# Antibody Fv mutants against a bacterial DUF7660 domain-containing protein

Target, a DUF7660 domain-containing protein: MGDRLFEVLEAVQDEASFVGFAELLAADRRSADSLAITLDGFQGEWANQSIADFLEAASAWATSSSFGELPGPKPSNPWQAFALFLWAGRIYE

Starting Fv, with heavy (HC) and light (LC) chains each numbered sequentially: VH: EVQLVQSGAEVKKPGESLKISCKGSGYRFESYWIGWVRQMPGKGLEWMGMIFPFISSTRYSPSFQGQVTISADKSITTAYLQWSSLKASDTAMYYCARIEHRLKNGRPPPWGQGTLVTVSS VL: DIVMTQTPLSSPVTLGQPASISCRSSQSVLDPLLGTQLSWLQQRPGQPPRLLIYKVSNRLSGVPDRFSGSGAGTDFTLKISRVEAEDVGVYYCMQTFRGTPTFGGGTKVEIK

All structures here are models, and all effects on binding are computed from them rather than measured.

Mutant 1. The predicted verdict on HC F54H with LC D31L is essentially unchanged binding. HC His54 keeps the phenylalanine's packing against target Trp87 and Ile91 but loses Asp3, and LC Leu31 gives up only a marginal contact with target Thr63. A smaller, more polar ring seems adequate at HC 54. The starting design remains the incumbent.

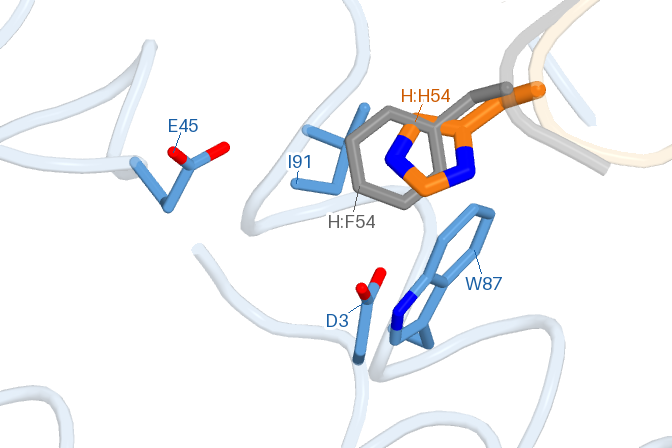
HC F54H beside target Asp3, Trp87 and Ile91, with the old side chain gray, the new one orange and target residues blue. The close-ups each come from a single predicted structure, whose polar contacts are dashed; only those that persist from model to model count as bonds in the text.

Mutant 2. The change is HC S31T with HC F54R, and the computed verdict is neutral. HC Thr31 packs against target Ile91, where serine made a hydrogen bond to the backbone. HC Arg54 leaves target Ile91, forms a salt bridge with Asp3 and lies against Phe6 and Trp87. Despite the new charge pair, there is no net gain.

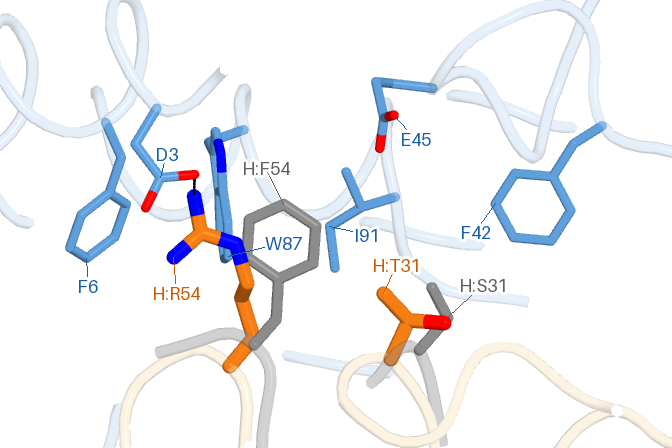
HC F54R and HC S31T near target Asp3, Phe6, Trp87 and Ile91.

Mutant 3. With HC R28Q and HC F54M introduced, predicted affinity falls sharply, and the Fv cannot be placed reliably. In the incumbent, HC Arg28 pairs with target Asp40, rests on Phe42 and hydrogen-bonds to the Gly44 backbone. Since HC 54 has accepted quite different side chains, losing the arginine beside an acidic loop is the likelier cause.

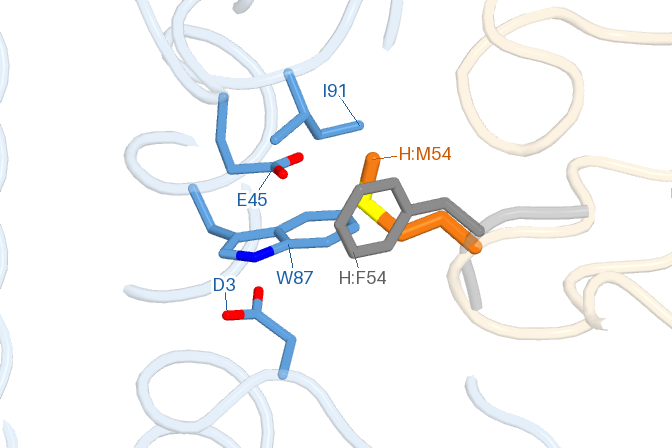
HC F54M, overlaid on the incumbent's pose, near target Asp3, Trp87 and Ile91.

Mutant 4. The HC I55F, HC S57D mutant's modelled affinity increases. HC Phe55 retains the isoleucine's contacts with target Phe6, Trp61 and Leu84 and adds Pro73 and Trp87, plausibly filling this hydrophobic patch better. HC Asp57 packs against target Gly72 and Pro73, whereas serine only grazed Gly68 and Glu69, and HC Arg59 gains contacts along the same loop. Either replacement may contribute, and both enter the incumbent.

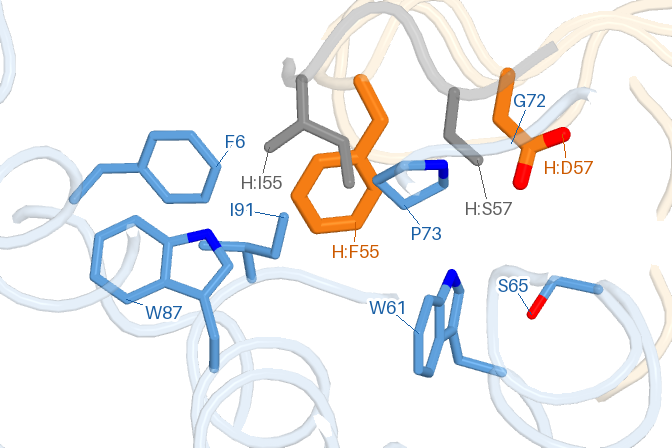
HC I55F and HC S57D among target Phe6, Trp61, Gly72, Pro73 and Trp87.

Mutant 5. The verdict on HC F55L with HC R102S is greatly reduced predicted binding, with no dependable model of the complex. Leucine removes the ring just added. Serine removes an arginine that forms a salt bridge with target Glu56, hydrogen-bonds to Asn48 and lies along Ala57, Ala60, Tyr92 and Glu93. Both losses could matter.

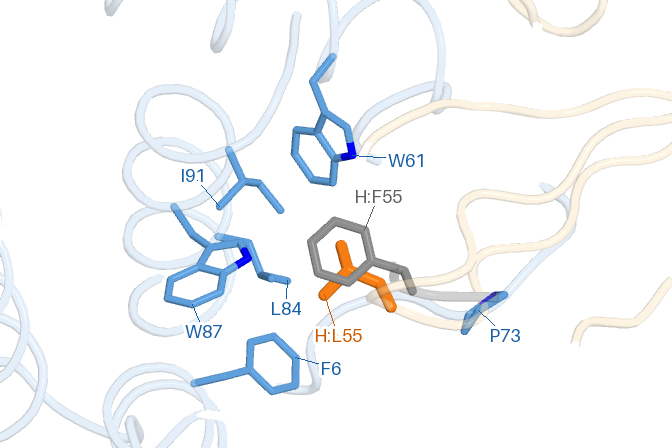
HC F55L with target Phe6, Trp61, Leu84 and Trp87.

Mutant 6. The pair LC L33W and LC L34I is computed to destabilize binding. Both leucines rested against target Glu56. LC Trp33 shifts to target Ser59, while LC Ile34 holds target Glu56 and adds Ala60. Some HC contacts also disappear, including HC Arg102 against target Tyr92, so the reshaped LC loop may disturb how the Fv sits on the helix.

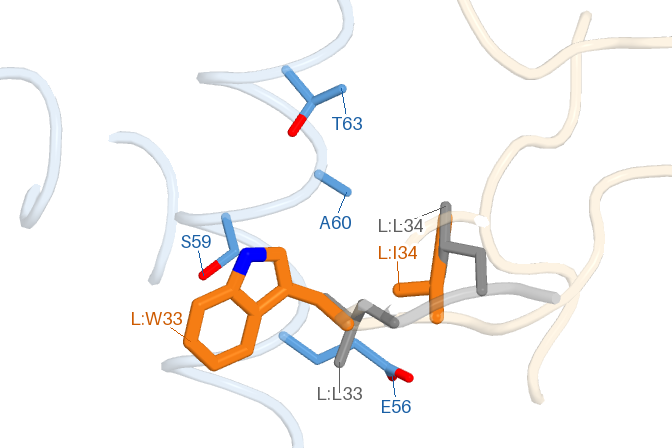
LC L33W and LC L34I facing target Glu56, Ser59 and Ala60.

Mutant 7. With HC R59K and LC L33Y in place, expected affinity falls. HC Lys59 keeps the arginine's contacts with target Ser65 but loses the Glu69 backbone hydrogen bond and the packing against Pro71. LC Tyr33 only skims target Glu56 and Ser59. Lysine may span this loop less well than a broad guanidinium group, and a ring may fit poorly at LC 33.

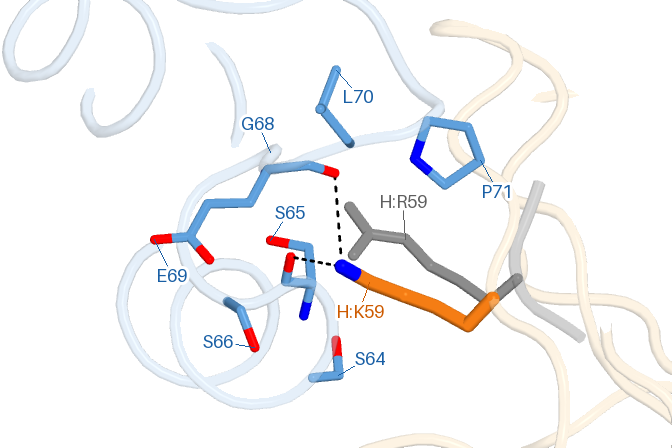
HC R59K alongside target Ser65, Glu69 and Pro71.

Mutant 8. The HC W33H, HC F54P mutant's predicted affinity increases greatly. HC His33 gives up the tryptophan's contacts with target Ser64 and Ser65 but adds a hydrogen bond to its packing against Tyr92. HC Pro54 scarcely reaches target Phe6 and Ile91, which phenylalanine covered along with Trp87. Meanwhile HC Phe52 regains target Trp61, and HC Arg102 pairs with target Glu93. Smaller side chains may let their neighbours settle, though the contacts do not fully explain so large a gain. Both replacements are carried forward.

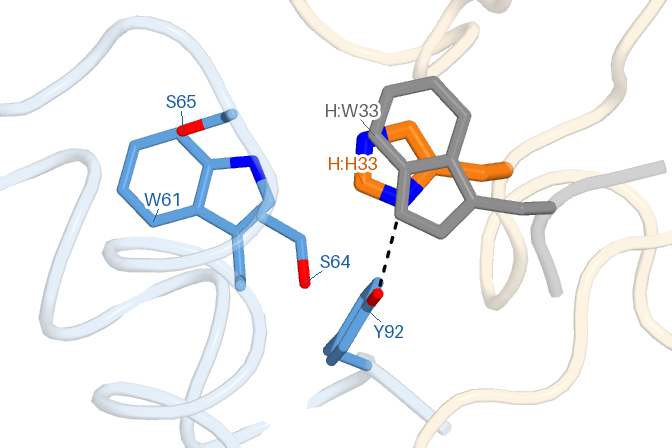
HC W33H near target Trp61, Ser64, Ser65 and Tyr92.

Mutant 9. The computed verdict on HC S31D with LC G99D is much weaker binding, and no trustworthy pose emerges. In the incumbent, HC Ser31 fits against target Phe42 and hydrogen-bonds to the backbone of Ile91 and Glu93, while LC Gly99 brushes target Thr63 and Ser64. Aspartate could crowd either site, and its charge probably suits this acidic surface poorly.

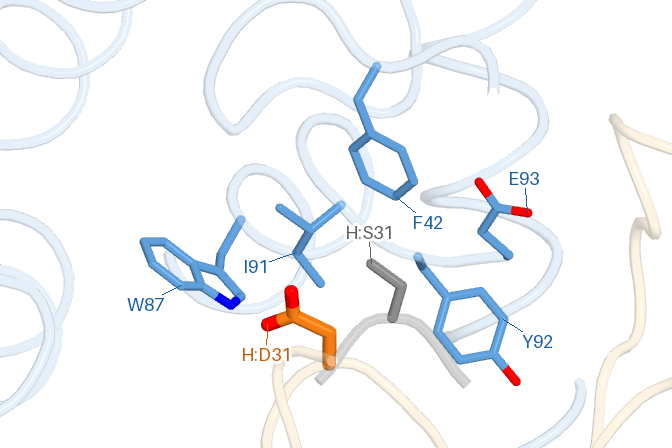
HC S31D beside target Phe42, Ile91 and Glu93.

Mutant 10. The change is HC H33D with HC K104R, and the prediction is destabilized binding. HC Asp33 preserves the histidine's hydrogen bond and packing with target Tyr92. HC Arg104 exchanges a faint contact with target Asp53 for bonds to Glu93 and the Ala47 backbone, while HC Arg102 loses packing against target Glu56 and Tyr92. The arginines may compete, although the aspartate could also carry a cost.

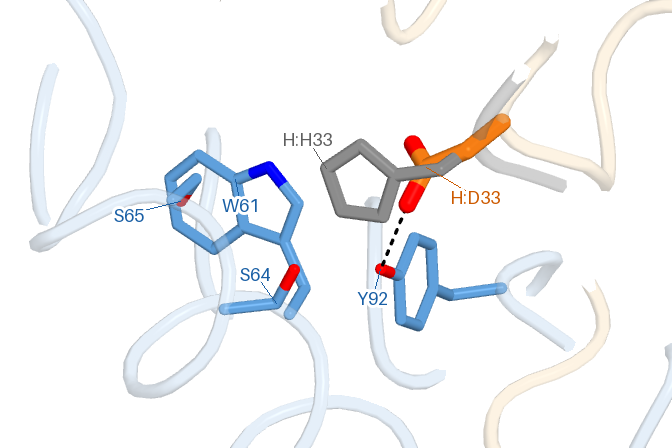
HC H33D with target Trp61, Ser64 and Tyr92.

Mutant 11. With HC H33Q and HC R102H introduced, modelled affinity drops steeply. HC Gln33 still holds target Tyr92 and adds a hydrogen bond to Ser64. HC His102 hydrogen-bonds to target Glu56 and the Glu93 backbone, but the arginine's salt bridges and broad packing are gone. That loss is the more plausible cause, histidine being shorter and mostly uncharged.

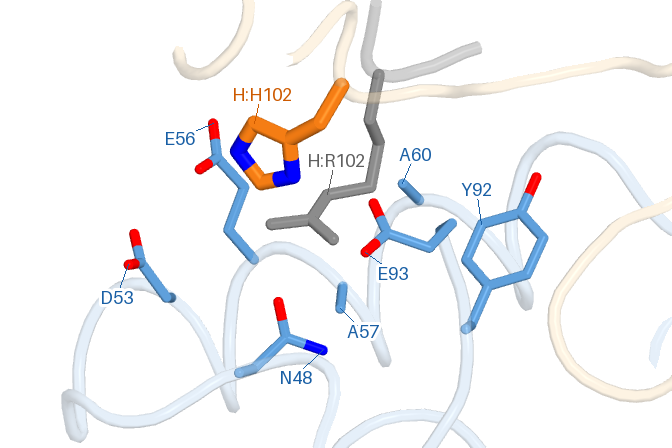
HC R102H among target Asn48, Asp53, Glu56, Tyr92 and Glu93.

Mutant 12. The HC R102S, LC R98L mutant's predicted affinity decreases. HC Ser102 keeps only a glancing contact with target Glu93 from the arginine's whole network, and LC Leu98 lets go of target Thr63. HC His101 picks up target Ala60, Tyr92 and Glu93, which may partly cushion the loss.

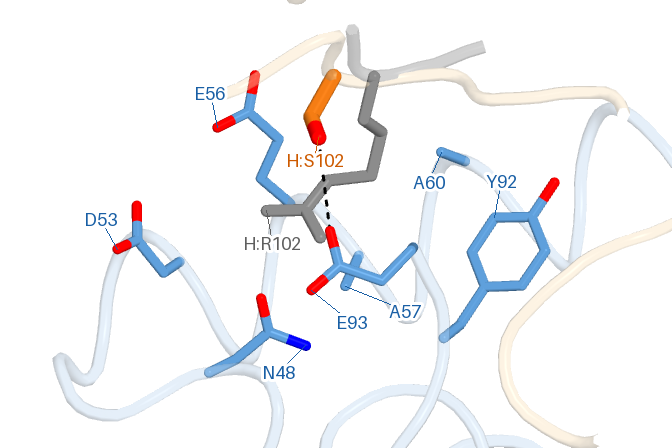
HC R102S near target Glu56, Ala60, Tyr92 and Glu93.

Mutant 13. The verdict on HC R28L with LC R98L is a large reduction in computed binding. HC Leu28 packs against target Phe42 and Glu45 but cannot reproduce the arginine's salt bridge, by now with Glu45, or its hydrogen bond to Gly44. LC Leu98 hardly reaches target Thr63. Together with mutant 3, this suggests that HC 28 needs its charge, though neither mutant isolates it.

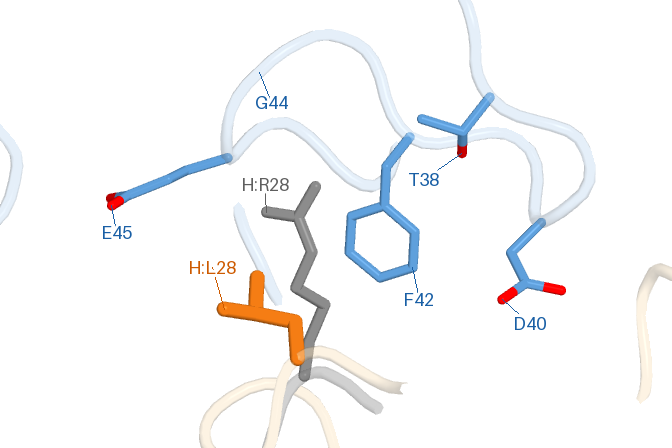
HC R28L facing target Asp40, Phe42, Gly44 and Glu45.

Mutant 14. Combining HC S31F with LC L34H is predicted to be strongly destabilizing for binding. HC Phe31 trades the serine's hydrogen bonds for packing against target Trp87 and Ile91, while HC Phe52 loses target Ile91 and HC Phe55 loses target Trp61 and Trp87. The new ring appears to displace the existing ones. LC His34 looks less disruptive, keeping target Glu56, bonding to its backbone and adding Ala60.

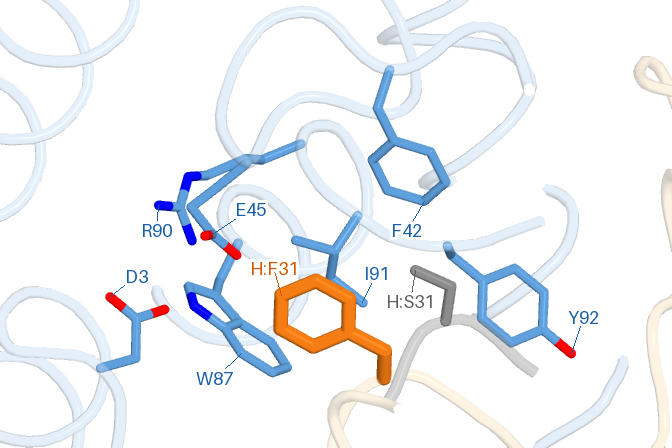
HC S31F beside target Phe42, Trp87 and Ile91.

Mutant 15. With HC H33F and HC H101N introduced, expected affinity holds steady. HC Phe33 loses the hydrogen bond to target Tyr92 but extends its packing to Trp61, Ser64 and Ser65. HC Asn101 keeps the histidine's bond to target Tyr92 and replaces packing against Ser64 with a hydrogen bond. The exchanges seem to balance, and the incumbent stays.

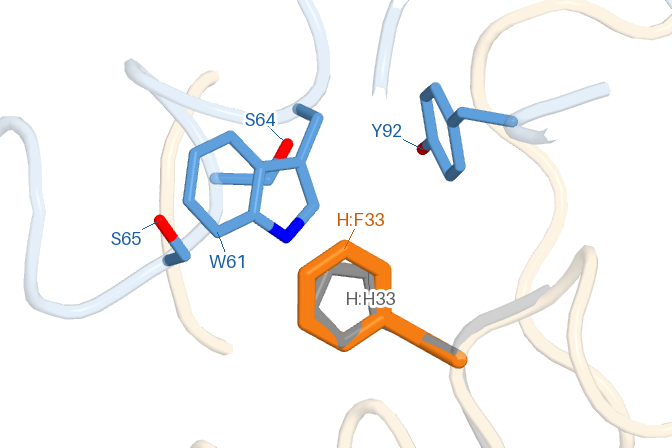
HC H33F among target Trp61, Ser64, Ser65 and Tyr92.

Mutant 16. The HC H101F, LC P101I mutant's computed affinity increases. HC Phe101 stays against target Ser64 and gives up the hydrogen bond to Tyr92. Neither proline nor isoleucine at LC 101 makes lasting contact with the target. HC Arg59 gains packing against target Ser64, and LC Leu34 against target Ala60, so the benefit may be indirect; the contacts leave its source unclear. This mutant becomes the incumbent.

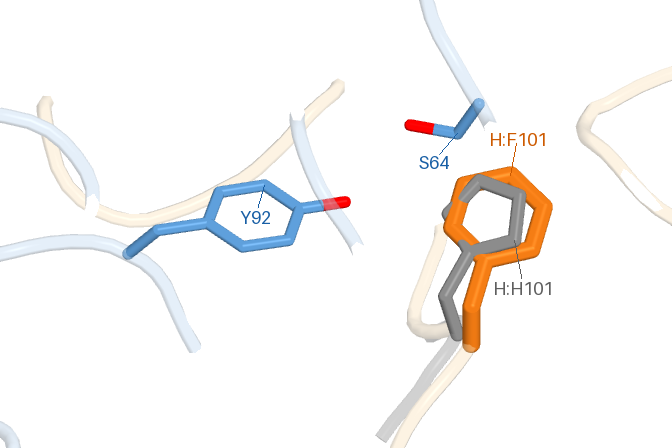
HC H101F with target Ser64 and Tyr92.

Mutant 17. The predicted verdict on HC S31L with HC Y32R is far weaker binding. HC Arg32 keeps the tyrosine's packing against target Glu93 and adds salt bridges to Asp40 and Glu93. However, HC Leu31 loses the serine's hydrogen bonds, HC His33 its bond to target Tyr92, and HC Phe52 its contact with target Trp61. New charge pairs apparently cannot offset a poorer fit around the target's C-terminus.

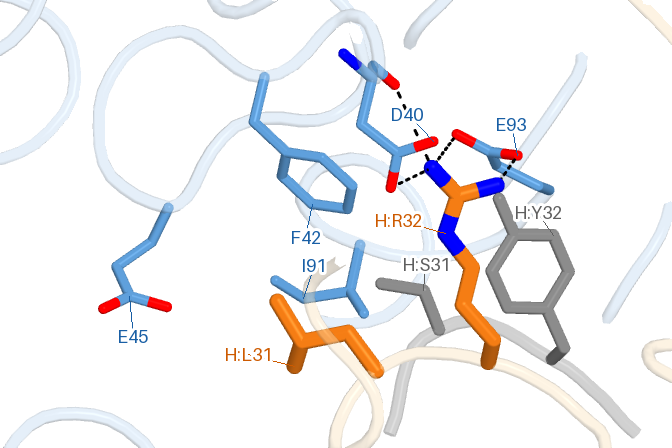
HC S31L and HC Y32R near target Asp40, Phe42, Ile91 and Glu93.

Mutant 18. The change is HC Y32H with HC H33D, and the modelled verdict is neutral. HC His32 retains the packing against target Glu93 and adds a hydrogen bond, while HC Asp33 engages target Tyr92 as histidine did. This hints that HC K104R was the liability in mutant 10, although the backgrounds differ. Neither replacement is kept.

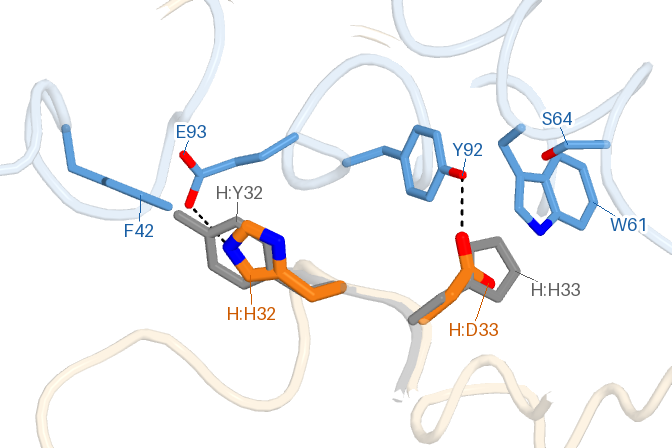
HC Y32H and HC H33D beside target Phe42, Tyr92 and Glu93.

The best design overall is mutant 16, which carries HC W33H, F54P, I55F, S57D and H101F with LC P101I. It is predicted to bind far better than the start, and its interface is modelled with confidence.

Final sequence: VH: EVQLVQSGAEVKKPGESLKISCKGSGYRFESYHIGWVRQMPGKGLEWMGMIFPPFSDTRYSPSFQGQVTISADKSITTAYLQWSSLKASDTAMYYCARIEFRLKNGRPPPWGQGTLVTVSS VL: DIVMTQTPLSSPVTLGQPASISCRSSQSVLDPLLGTQLSWLQQRPGQPPRLLIYKVSNRLSGVPDRFSGSGAGTDFTLKISRVEAEDVGVYYCMQTFRGTITFGGGTKVEIK

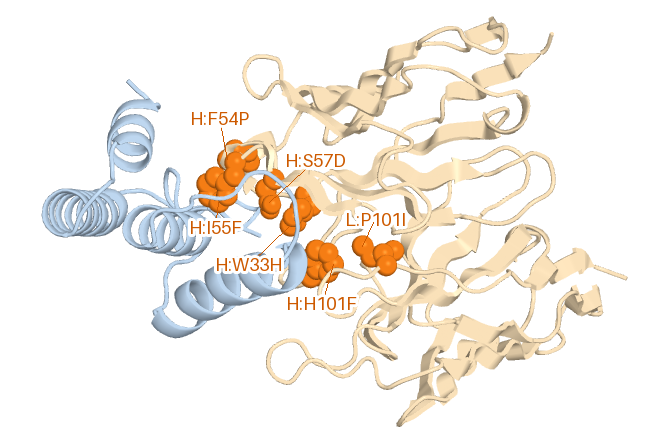
The whole final complex, with the target pale blue, the Fv pale orange and side chains that differ from the start as orange spheres.

The predictions favor arginines at the target's acidic sites and aromatic rings on its hydrophobic patch, though paired replacements make each preference an inference. HC Arg102 reaches target Asn48, Asp53 and Glu56, HC Arg28 holds the target loop from Phe42 to Glu45, and HC Arg59 hydrogen-bonds to target Ser64 and Ser66. HC Phe52 and Phe55 together cover target Trp61, Leu84, Trp87, Ile91 and Tyr92.

Around these anchors, the models favor a small serine at HC 31 against the target's C-terminal backbone, leucines at LC 33 and 34, and the pairs HC His33 with HC Pro54 and HC Phe101 with LC Ile101. HC 33 and 54 accept varied chemistry. The things to avoid are bulk or negative charge at HC 31, large rings at LC 33, removal of the anchoring arginines, and new salt bridges that come at the expense of the existing fit.